# Binding an antibody Fv to the fission yeast protein C1783.01

The surface this antibody covers on C1783.01, an uncharacterized FAD-binding protein from Schizosaccharomyces pombe, combines a proline-containing loop, neighbouring strands, and a helical stretch where leucines lie among charged side chains.

Target sequence: YGIFAAPILDVRVLTNPGAVKRTYNLCLDISKYPLLEGKDWKIGGSFGIMPPNSDAEVLHLAHLLKIPQHELYVTKVLRTNGGRWPTIWGEDKPRCLYTSLYHIFKWCSDFISKPPTKSLIRLLAEHTLNPVEKSVLLALSDFRQDESYCRICTQSCVTLPDILEAFPSCHPPVDHLISALPQLMPRWYSISNDPSLANKRLEMAFTVQEYHSPNGQSRTGICTGFLEDLALAFLKARHDGSLANKKFTVPMFRGVQQNPFAK

Starting antibody: VH: EVQLVQSGAEVKKPGESLRISCKGSGYTFTEYYMHWVRQAPGQGLEWMGGISPYSGGTGYNQKFKGRVTISADKSISTAYLQWSSLKASDTAMYYCARSYDLGYEQSWFDPWGQGTLVTVSS VL: AIQLTQSPSSLSASVGDRVTITCSATQSLSYMHWYLQKPGQSPQLLIYLGSDRASGVPDRFSGSGSGTDFTLKISRVEAEDVGVYYCMQSLQYPWTFGQGTKVEIK

This is the structural model for those sequences.
Amino acid sequence: YGIFAAPILDVRVLTNPGAVKRTYNLCLDISKYPLLEGKDWKIGGSFGIMPPNSDAEVLHLAHLLKIPQHELYVTKVLRTNGGRWPTIWGEDKPRCLYTSLYHIFKWCSDFISKPPTKSLIRLLAEHTLNPVEKSVLLALSDFRQDESYCRICTQSCVTLPDILEAFPSCHPPVDHLISALPQLMPRWYSISNDPSLANKRLEMAFTVQEYHSPNGQSRTGICTGFLEDLALAFLKARHDGSLANKKFTVPMFRGVQQNPFAK
Amino acid sequence: EVQLVQSGAEVKKPGESLRISCKGSGYTFTEYYMHWVRQAPGQGLEWMGGISPYSGGTGYNQKFKGRVTISADKSISTAYLQWSSLKASDTAMYYCARSYDLGYEQSWFDPWGQGTLVTVSS
Amino acid sequence: AIQLTQSPSSLSASVGDRVTITCSATQSLSYMHWYLQKPGQSPQLLIYLGSDRASGVPDRFSGSGSGTDFTLKISRVEAEDVGVYYCMQSLQYPWTFGQGTKVEIK
Repeated sequence: YGIFAAPILDVRVLTNPGAVKRTYNLCLDISKYPLLEGKDWKIGGSFGIMPPNSDAEVLHLAHLLKIPQHELYVTKVLRTNGGRWPTIWGEDKPRCLYTSLYHIFKWCSDFISKPPTKSLIRLLAEHTLNPVEKSVLLALSDFRQDESYCRICTQSCVTLPDILEAFPSCHPPVDHLISALPQLMPRWYSISNDPSLANKRLEMAFTVQEYHSPNGQSRTGICTGFLEDLALAFLKARHDGSLANKKFTVPMFRGVQQNPFAK
Repeated sequence: EVQLVQSGAEVKKPGESLRISCKGSGYTFTEYYMHWVRQAPGQGLEWMGGISPYSGGTGYNQKFKGRVTISADKSISTAYLQWSSLKASDTAMYYCARSYDLGYEQSWFDPWGQGTLVTVSS
Repeated sequence: AIQLTQSPSSLSASVGDRVTITCSATQSLSYMHWYLQKPGQSPQLLIYLGSDRASGVPDRFSGSGSGTDFTLKISRVEAEDVGVYYCMQSLQYPWTFGQGTKVEIK
């Protein structure tokens, strides 16, 4: 039941002239999707996509955390921390992970799609040297009042990188940060065709989700931004005649699963 | 070998209706968006709007919205630009143009039709 | 809407001259597209996606730039290069063109 790397067979731009939002159709090859005996795809069903963070976002976070480039990609033994906070993906027991910080930030940690939790902000405050910066972070994490947190973090779409940029004396230990970050969750999409009638091809449409950072920069949602990057690359490769030499895949899974990363 | 052939020049009076056409050949008509671009005498180029021949979805430059209608008949690979009531200020050259659309910011026109001169005078 | 301002508005060049046309945008862009409208003709594509030459366009034409400032260059102008040059953006609707640069050849 792992994540399936579905090849993209076709991309169509659905964005009408004059539209404000961008919309695409993807056609995915699910002919090799591992199905259990007696189960098949259903018309009108749903499926999940596991979106990674972009390399640009991962590298930016690593820079803000002062992780040397060579250490980001090294396979290490990372001990998860047993205790009151779940370890990576909700585990209660300590164990050793054989992975890299890059893989954790790329595929496992959600540091972009949601504002930092108050508990994460408290961790950041505990590791902030400048007293003024620390006092602001403590106020944001104050569980007895929500006004500052809602106005600054939730309503302004603040992310962990935004906080680290705004509070340069904040230097949290990376293993504590990983334990405190939420895991990346799948995004769910509707199947727009009948794959049993369409020779095991799955079609879906998506609209790019855009929002603005506190300083006004345009940002895309993790999943629809990831899908758009694939769509643009596919369309360019087809235009350039290089499509046969390239692989474009979407990490996906069948829709009757709830959350493959749920507890 | 891709060609866009437009209907001939038109001389009209204010208040009259008009529909001009653009026929595409040498390519699959429904795979590319079609657009209309205006060039007033001695002036530059101005995007008026476009259509997806696949879906029939249209969009307009706000300047022309409500003044023109863009449509297509995919069975004969033809796009149309139509006025219900012409004004003297509609005197211009009108081009159809096929777009390549590779997503976000990656769209451009190739080829263009030969143009249709529309003259509106009393 | 994104406005594009070309400079110069017109120029006169001799065969063999180097010609530079600029296009400034009111918003940051990744790509500029360029068209030539020869006298009495419809526009034709020269450069797309910032720097890619359309089929049949000689390599004396080049496009460059990013952000708000973009440039079309003709390294050695020929008599056939006469016409009006237009830049175009497709970042957001309405798609817009520059006001044009008229190039005359002596």

All structures and binding changes here are computational predictions, not experimental observations. The prefixes H: and L: mark the antibody's heavy and light chains, and residues without a prefix belong to the target. Numbering runs sequentially along each chain rather than following an antibody scheme.

At the start, H:Tyr33, H:Gly59 and L:Tyr93 hold the loop around Pro17. H:Tyr100, H:Leu102 and H:Trp108 of CDR-H3 gather around His239 on the helix, while H:Tyr104 lies against Arg22 and Leu232. Each candidate is made from and compared with the parent, the best design so far.

Candidate 1. Combining H:Y54N, H:Y100H and H:S107N reduces predicted binding. H:Tyr100 rests against His239, whereas the smaller histidine only grazes it. In CDR-H2, H:Asn54 gives up a faint contact with Arg12, and H:107 has no lasting partner either way. New hydrogen bonds form elsewhere, but those from H:Tyr33 to the Val13 backbone and from L:Tyr48 to His239 disappear. No one replacement can be blamed, and none is kept.

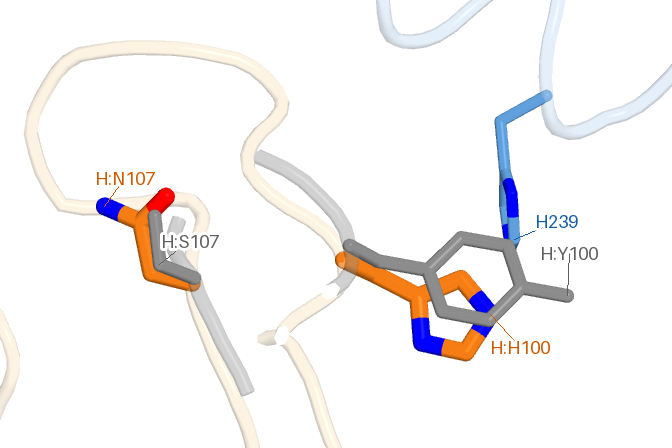
H:Y100H and H:S107N are shown with His239, with old side chains gray, new ones orange and the target blue. The close-ups each come from a single predicted structure, whose polar contacts are dashed; the text counts only contacts that most of the models share.

Candidate 2. With H:Y54N and H:S99G, computed binding goes down. The light touch on Arg12 is lost again, and H:Tyr33 stops packing against Thr15. Neither serine nor glycine at H:99 holds the target, so any effect there is probably indirect, perhaps through a more flexible CDR-H3. The parent stays.

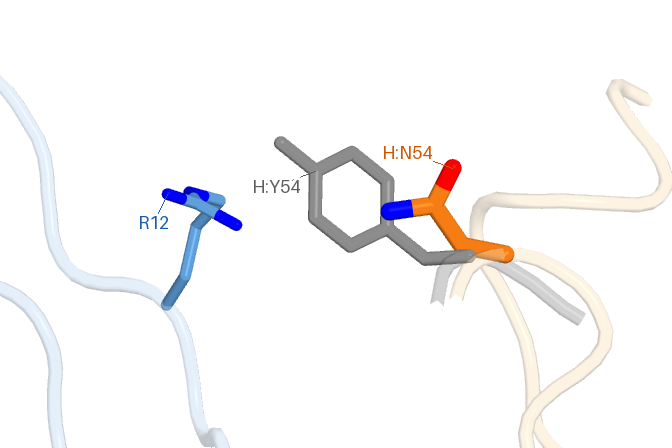
H:Y54N is shown with the target's Arg12.

Candidate 3. The replacements H:D101I, H:L102D and L:L49E greatly reduce predicted binding. H:Leu102 lies against Leu235, Lys236 and His239, but the antibody shifts and the aspartate meets Pro17 instead. H:101 trades a marginal contact with Val13 for one with Leu232. L:Glu49 makes a salt bridge to Lys236, yet backbone hydrogen bonds to Pro17 and Tyr24 are lost. A charge may be poorly suited to the leucine's partly nonpolar site, although the other replacements could contribute. The set is dropped.

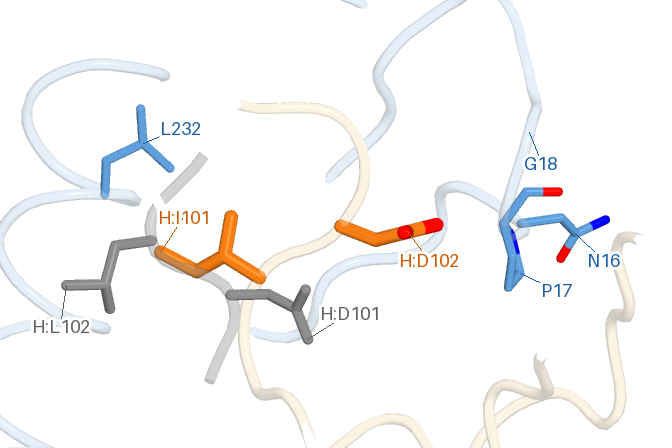
H:L102D and H:D101I appear with Asn16, Pro17, Gly18 and Leu232, with the parent overlaid on the candidate's pose.

Candidate 4. Pairing H:Y54N with H:D101I sends computed binding sharply down. The original residues only brush Arg12 and Val13, respectively, and the candidate has no reliable placement from which to read new contacts. Both candidates carrying H:Ile101 fare badly, suggesting that a branched, nonpolar side chain does not suit this point in CDR-H3. The starting design remains the parent.

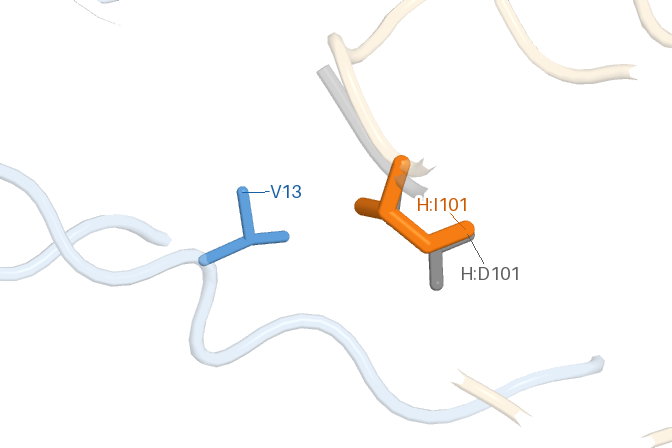
H:D101I is shown with the target's Val13.

Candidate 5. When H:Y100H accompanies H:Y104R, predicted binding is improved. The arginine preserves the tyrosine's packing against Arg22 and Leu232 and its backbone hydrogen bond to Tyr24. It also reaches Glu228 to form a salt bridge, which plausibly outweighs repulsion from nearby Arg22. H:His100 again makes little contact with His239, and L:Tyr48 loses its hydrogen bond there. The arginine is thus the likelier contributor, though it is not tested alone. Both replacements enter the new parent.

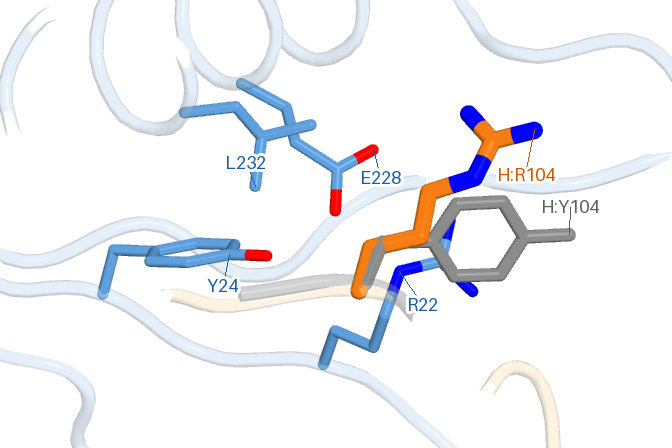
H:Y104R is shown among Arg22, Tyr24, Glu228 and Leu232.

Candidate 6. With H:Y54N, H:H100W and H:R104Y, computed binding falls steeply. Restoring tyrosine removes the charge that pairs with Glu228, while tryptophan adds bulk where histidine skims His239. Either could matter, but the modelled pose is too uncertain to tell. The parent is retained.

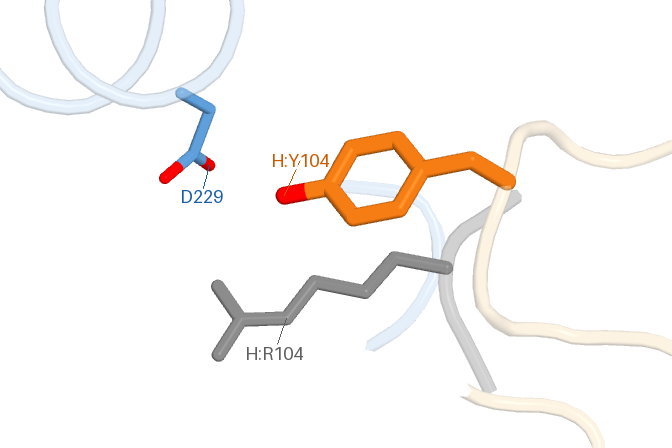
H:R104Y appears with Asp229, with the parent overlaid on the candidate's pose.

Candidate 7. H:D101N and L:A54F leave predicted binding essentially unchanged. The neutral asparagine settles against Val13, which the aspartate hardly reaches, while L:54 in CDR-L2 stays out of steady contact. Contacts with Asn16 appear as H:Tyr33 loses its hydrogen bond to the Val13 backbone, so gains and losses may cancel. Neither replacement is adopted here.

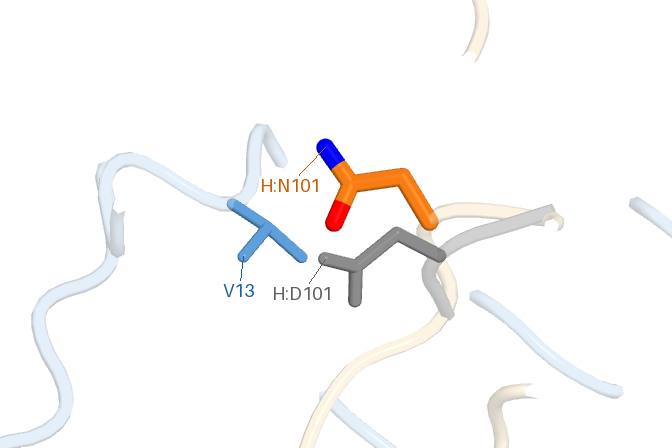
H:D101N is shown with the target's Val13.

Candidate 8. After H:Y54N, H:S107Q and L:L91Y, computed binding stays about level. None of these positions steadily touches the target, before or after. H:Arg104 gains a salt bridge to Glu210 but leaves Leu232, possibly an even exchange. The parent is unchanged.

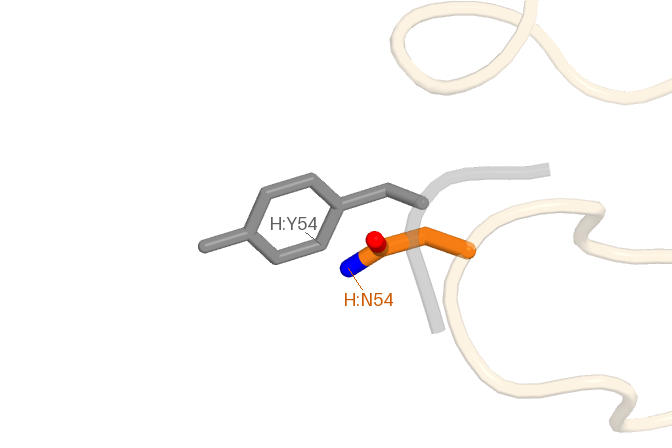
H:Y54N is shown with no target residue near enough to draw.

Candidate 9. H:S107N together with L:L91Y strongly reduces predicted binding. The original residues, in CDR-H3 and CDR-L3, have no stable target contacts, and the candidate cannot be placed with confidence. Contacts do not explain why it differs so much from candidate 8, and it is set aside.

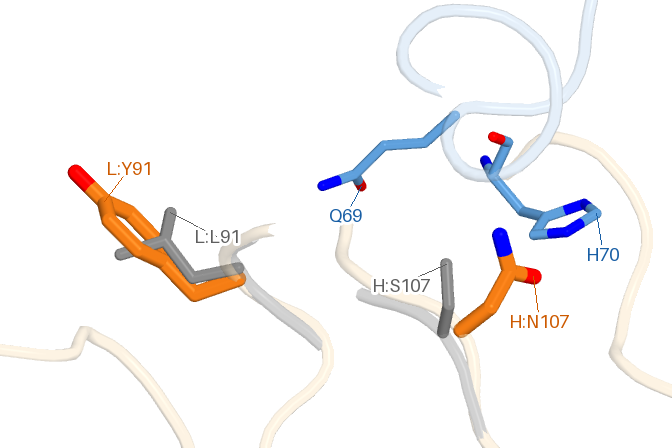
H:S107N and L:L91Y appear with Gln69 and His70, with the parent overlaid on the candidate's pose.

Candidate 10. On its own, H:D101N makes no appreciable difference to computed binding. A glancing contact with Val13 again becomes real packing, showing that a closer contact need not improve a design. The parent stands.

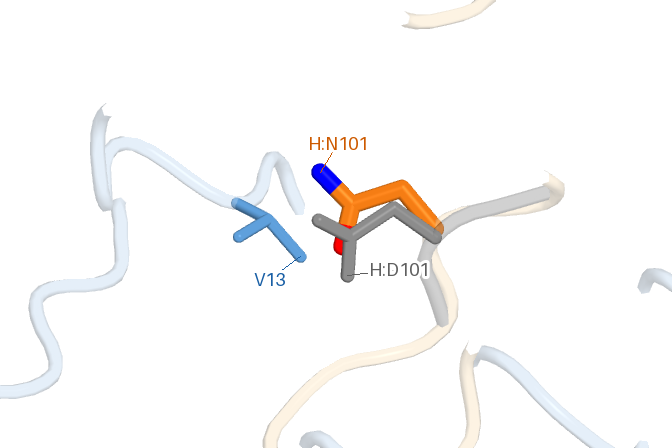
The single replacement H:D101N is drawn with Val13.

Candidate 11. With H:D101N, H:S107N, L:L49F and L:L91Y together, computed binding goes up. In CDR-L2, the parent's leucine now only skims Lys236, whereas phenylalanine packs against it, as a flat ring can along a lysine's long side chain. H:Asn101 rests on Val13, L:Tyr91 lightly reaches Arg22, Glu210 and Ser218, and H:Asn107 has no steady partner. L:Phe49 is the only previously untried ingredient, but the replacements may depend on one another, since this set includes the pair from candidate 9. All four are carried forward.

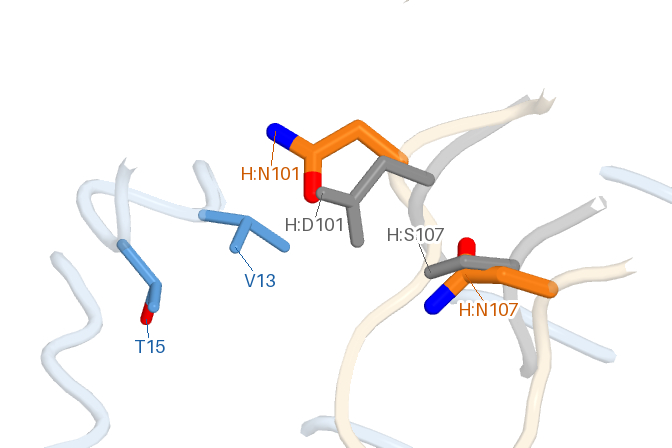
H:D101N and H:S107N are shown with Val13 and Thr15.

Candidate 12. The set L:Q27R, L:S30K and L:F49L reduces predicted binding. In CDR-L1, L:Arg27 adds a faint contact with His212 to the existing one with Ser218, and L:30 remains unengaged. Leucine at L:49 still packs against Lys236, so that contact does not simply vanish. Elsewhere, H:Arg104 gains a salt bridge to Glu210 but loses its packing against Glu228 and Leu232, which may be the cost. The parent is kept.

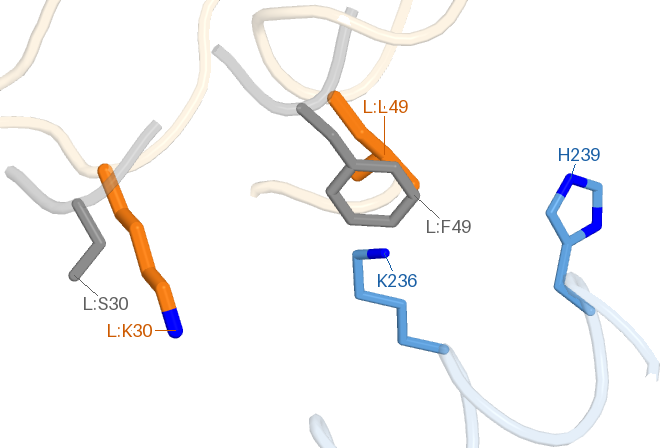
L:F49L and L:S30K are shown with Lys236 and His239.

Candidate 13. Combining H:Q62Y with L:Q27R and L:S30K slightly improves predicted binding. Neither framework position H:62 nor L:30 holds the target before or after, and L:Arg27 grazes Ser218 as the glutamine does. L:Tyr31 comes to rest on Lys236, while L:Asp52 approaches the like-charged Asp240. Both changes also occur in candidate 12, so they cannot alone explain the gain. The comparison suggests value in keeping L:Phe49, although H:Tyr62 differs too. This candidate becomes the parent.

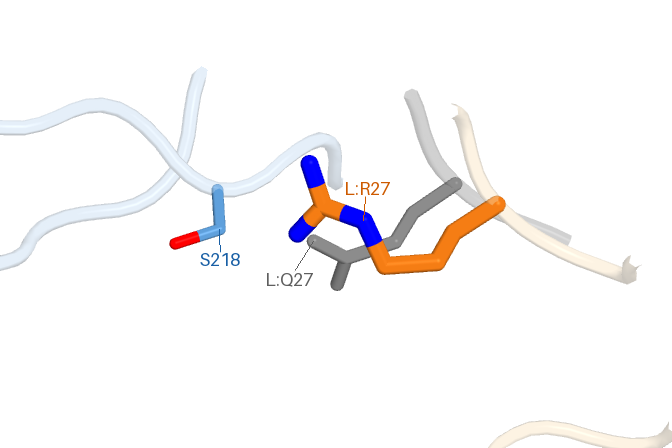
L:Q27R is shown with the target's Ser218.

Candidate 14. With H:T58L and L:Y93I, computed binding goes down by a large margin. L:Tyr93 in CDR-L3 covers Pro17 and Gly18, but isoleucine keeps only Gly18. H:Leu58, like the threonine it replaces, merely brushes this loop. The antibody shifts, H:Asn101 loses its hold on Val13, and H:Leu102 no longer packs against His239. Aromatic rings stack well on proline, so losing the tyrosine is a plausible cause, though not an isolated one. Neither replacement is kept.

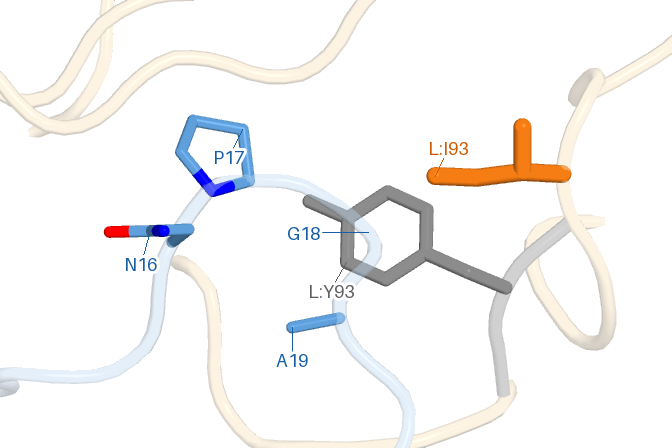
L:Y93I is shown with Asn16, Pro17, Gly18 and Ala19.

The best design overall is candidate 13, with a confidently modelled interface and predicted binding greatly improved over the start. It carries H:Q62Y, H:Y100H, H:D101N, H:Y104R, H:S107N, L:Q27R, L:S30K, L:L49F and L:L91Y.

Final antibody: VH: EVQLVQSGAEVKKPGESLRISCKGSGYTFTEYYMHWVRQAPGQGLEWMGGISPYSGGTGYNYKFKGRVTISADKSISTAYLQWSSLKASDTAMYYCARSHNLGREQNWFDPWGQGTLVTVSS VL: AIQLTQSPSSLSASVGDRVTITCSATRSLKYMHWYLQKPGQSPQLLIYFGSDRASGVPDRFSGSGSGTDFTLKISRVEAEDVGVYYCMQSYQYPWTFGQGTKVEIK

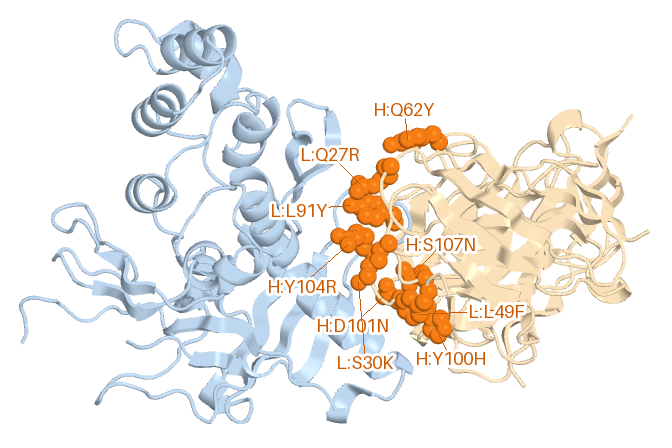
The whole final complex has the target in pale blue, the antibody in pale orange and the side chains that differ from the start as orange spheres.

Along the target's helix, the predictions favor a long, positive side chain at H:104, where arginine pairs with Glu228 while packing against Leu232 and Arg22. H:Gln106 adds a hydrogen bond to the Leu232 backbone. Further along, they favor nonpolar and aromatic surfaces: H:Leu102 and H:Trp108 against His239, and L:Phe49 and L:Tyr31 against Lys236.

At the target's loop and adjoining strand, they favor aromatic rings at H:33 and L:93 around Pro17, supported by small polar residues. H:Ser55 hydrogen-bonds to Asn16 and H:Asn101 to the Val13 backbone, although aspartate at H:101 does about as well in the one direct comparison.

The predictions argue against isoleucine at H:101 or L:93, aspartate at H:102, and giving up H:Arg104 or L:Phe49. Each of these warnings comes from combined replacements, and the same replacement can fare differently in different company, so each new combination needs its own prediction.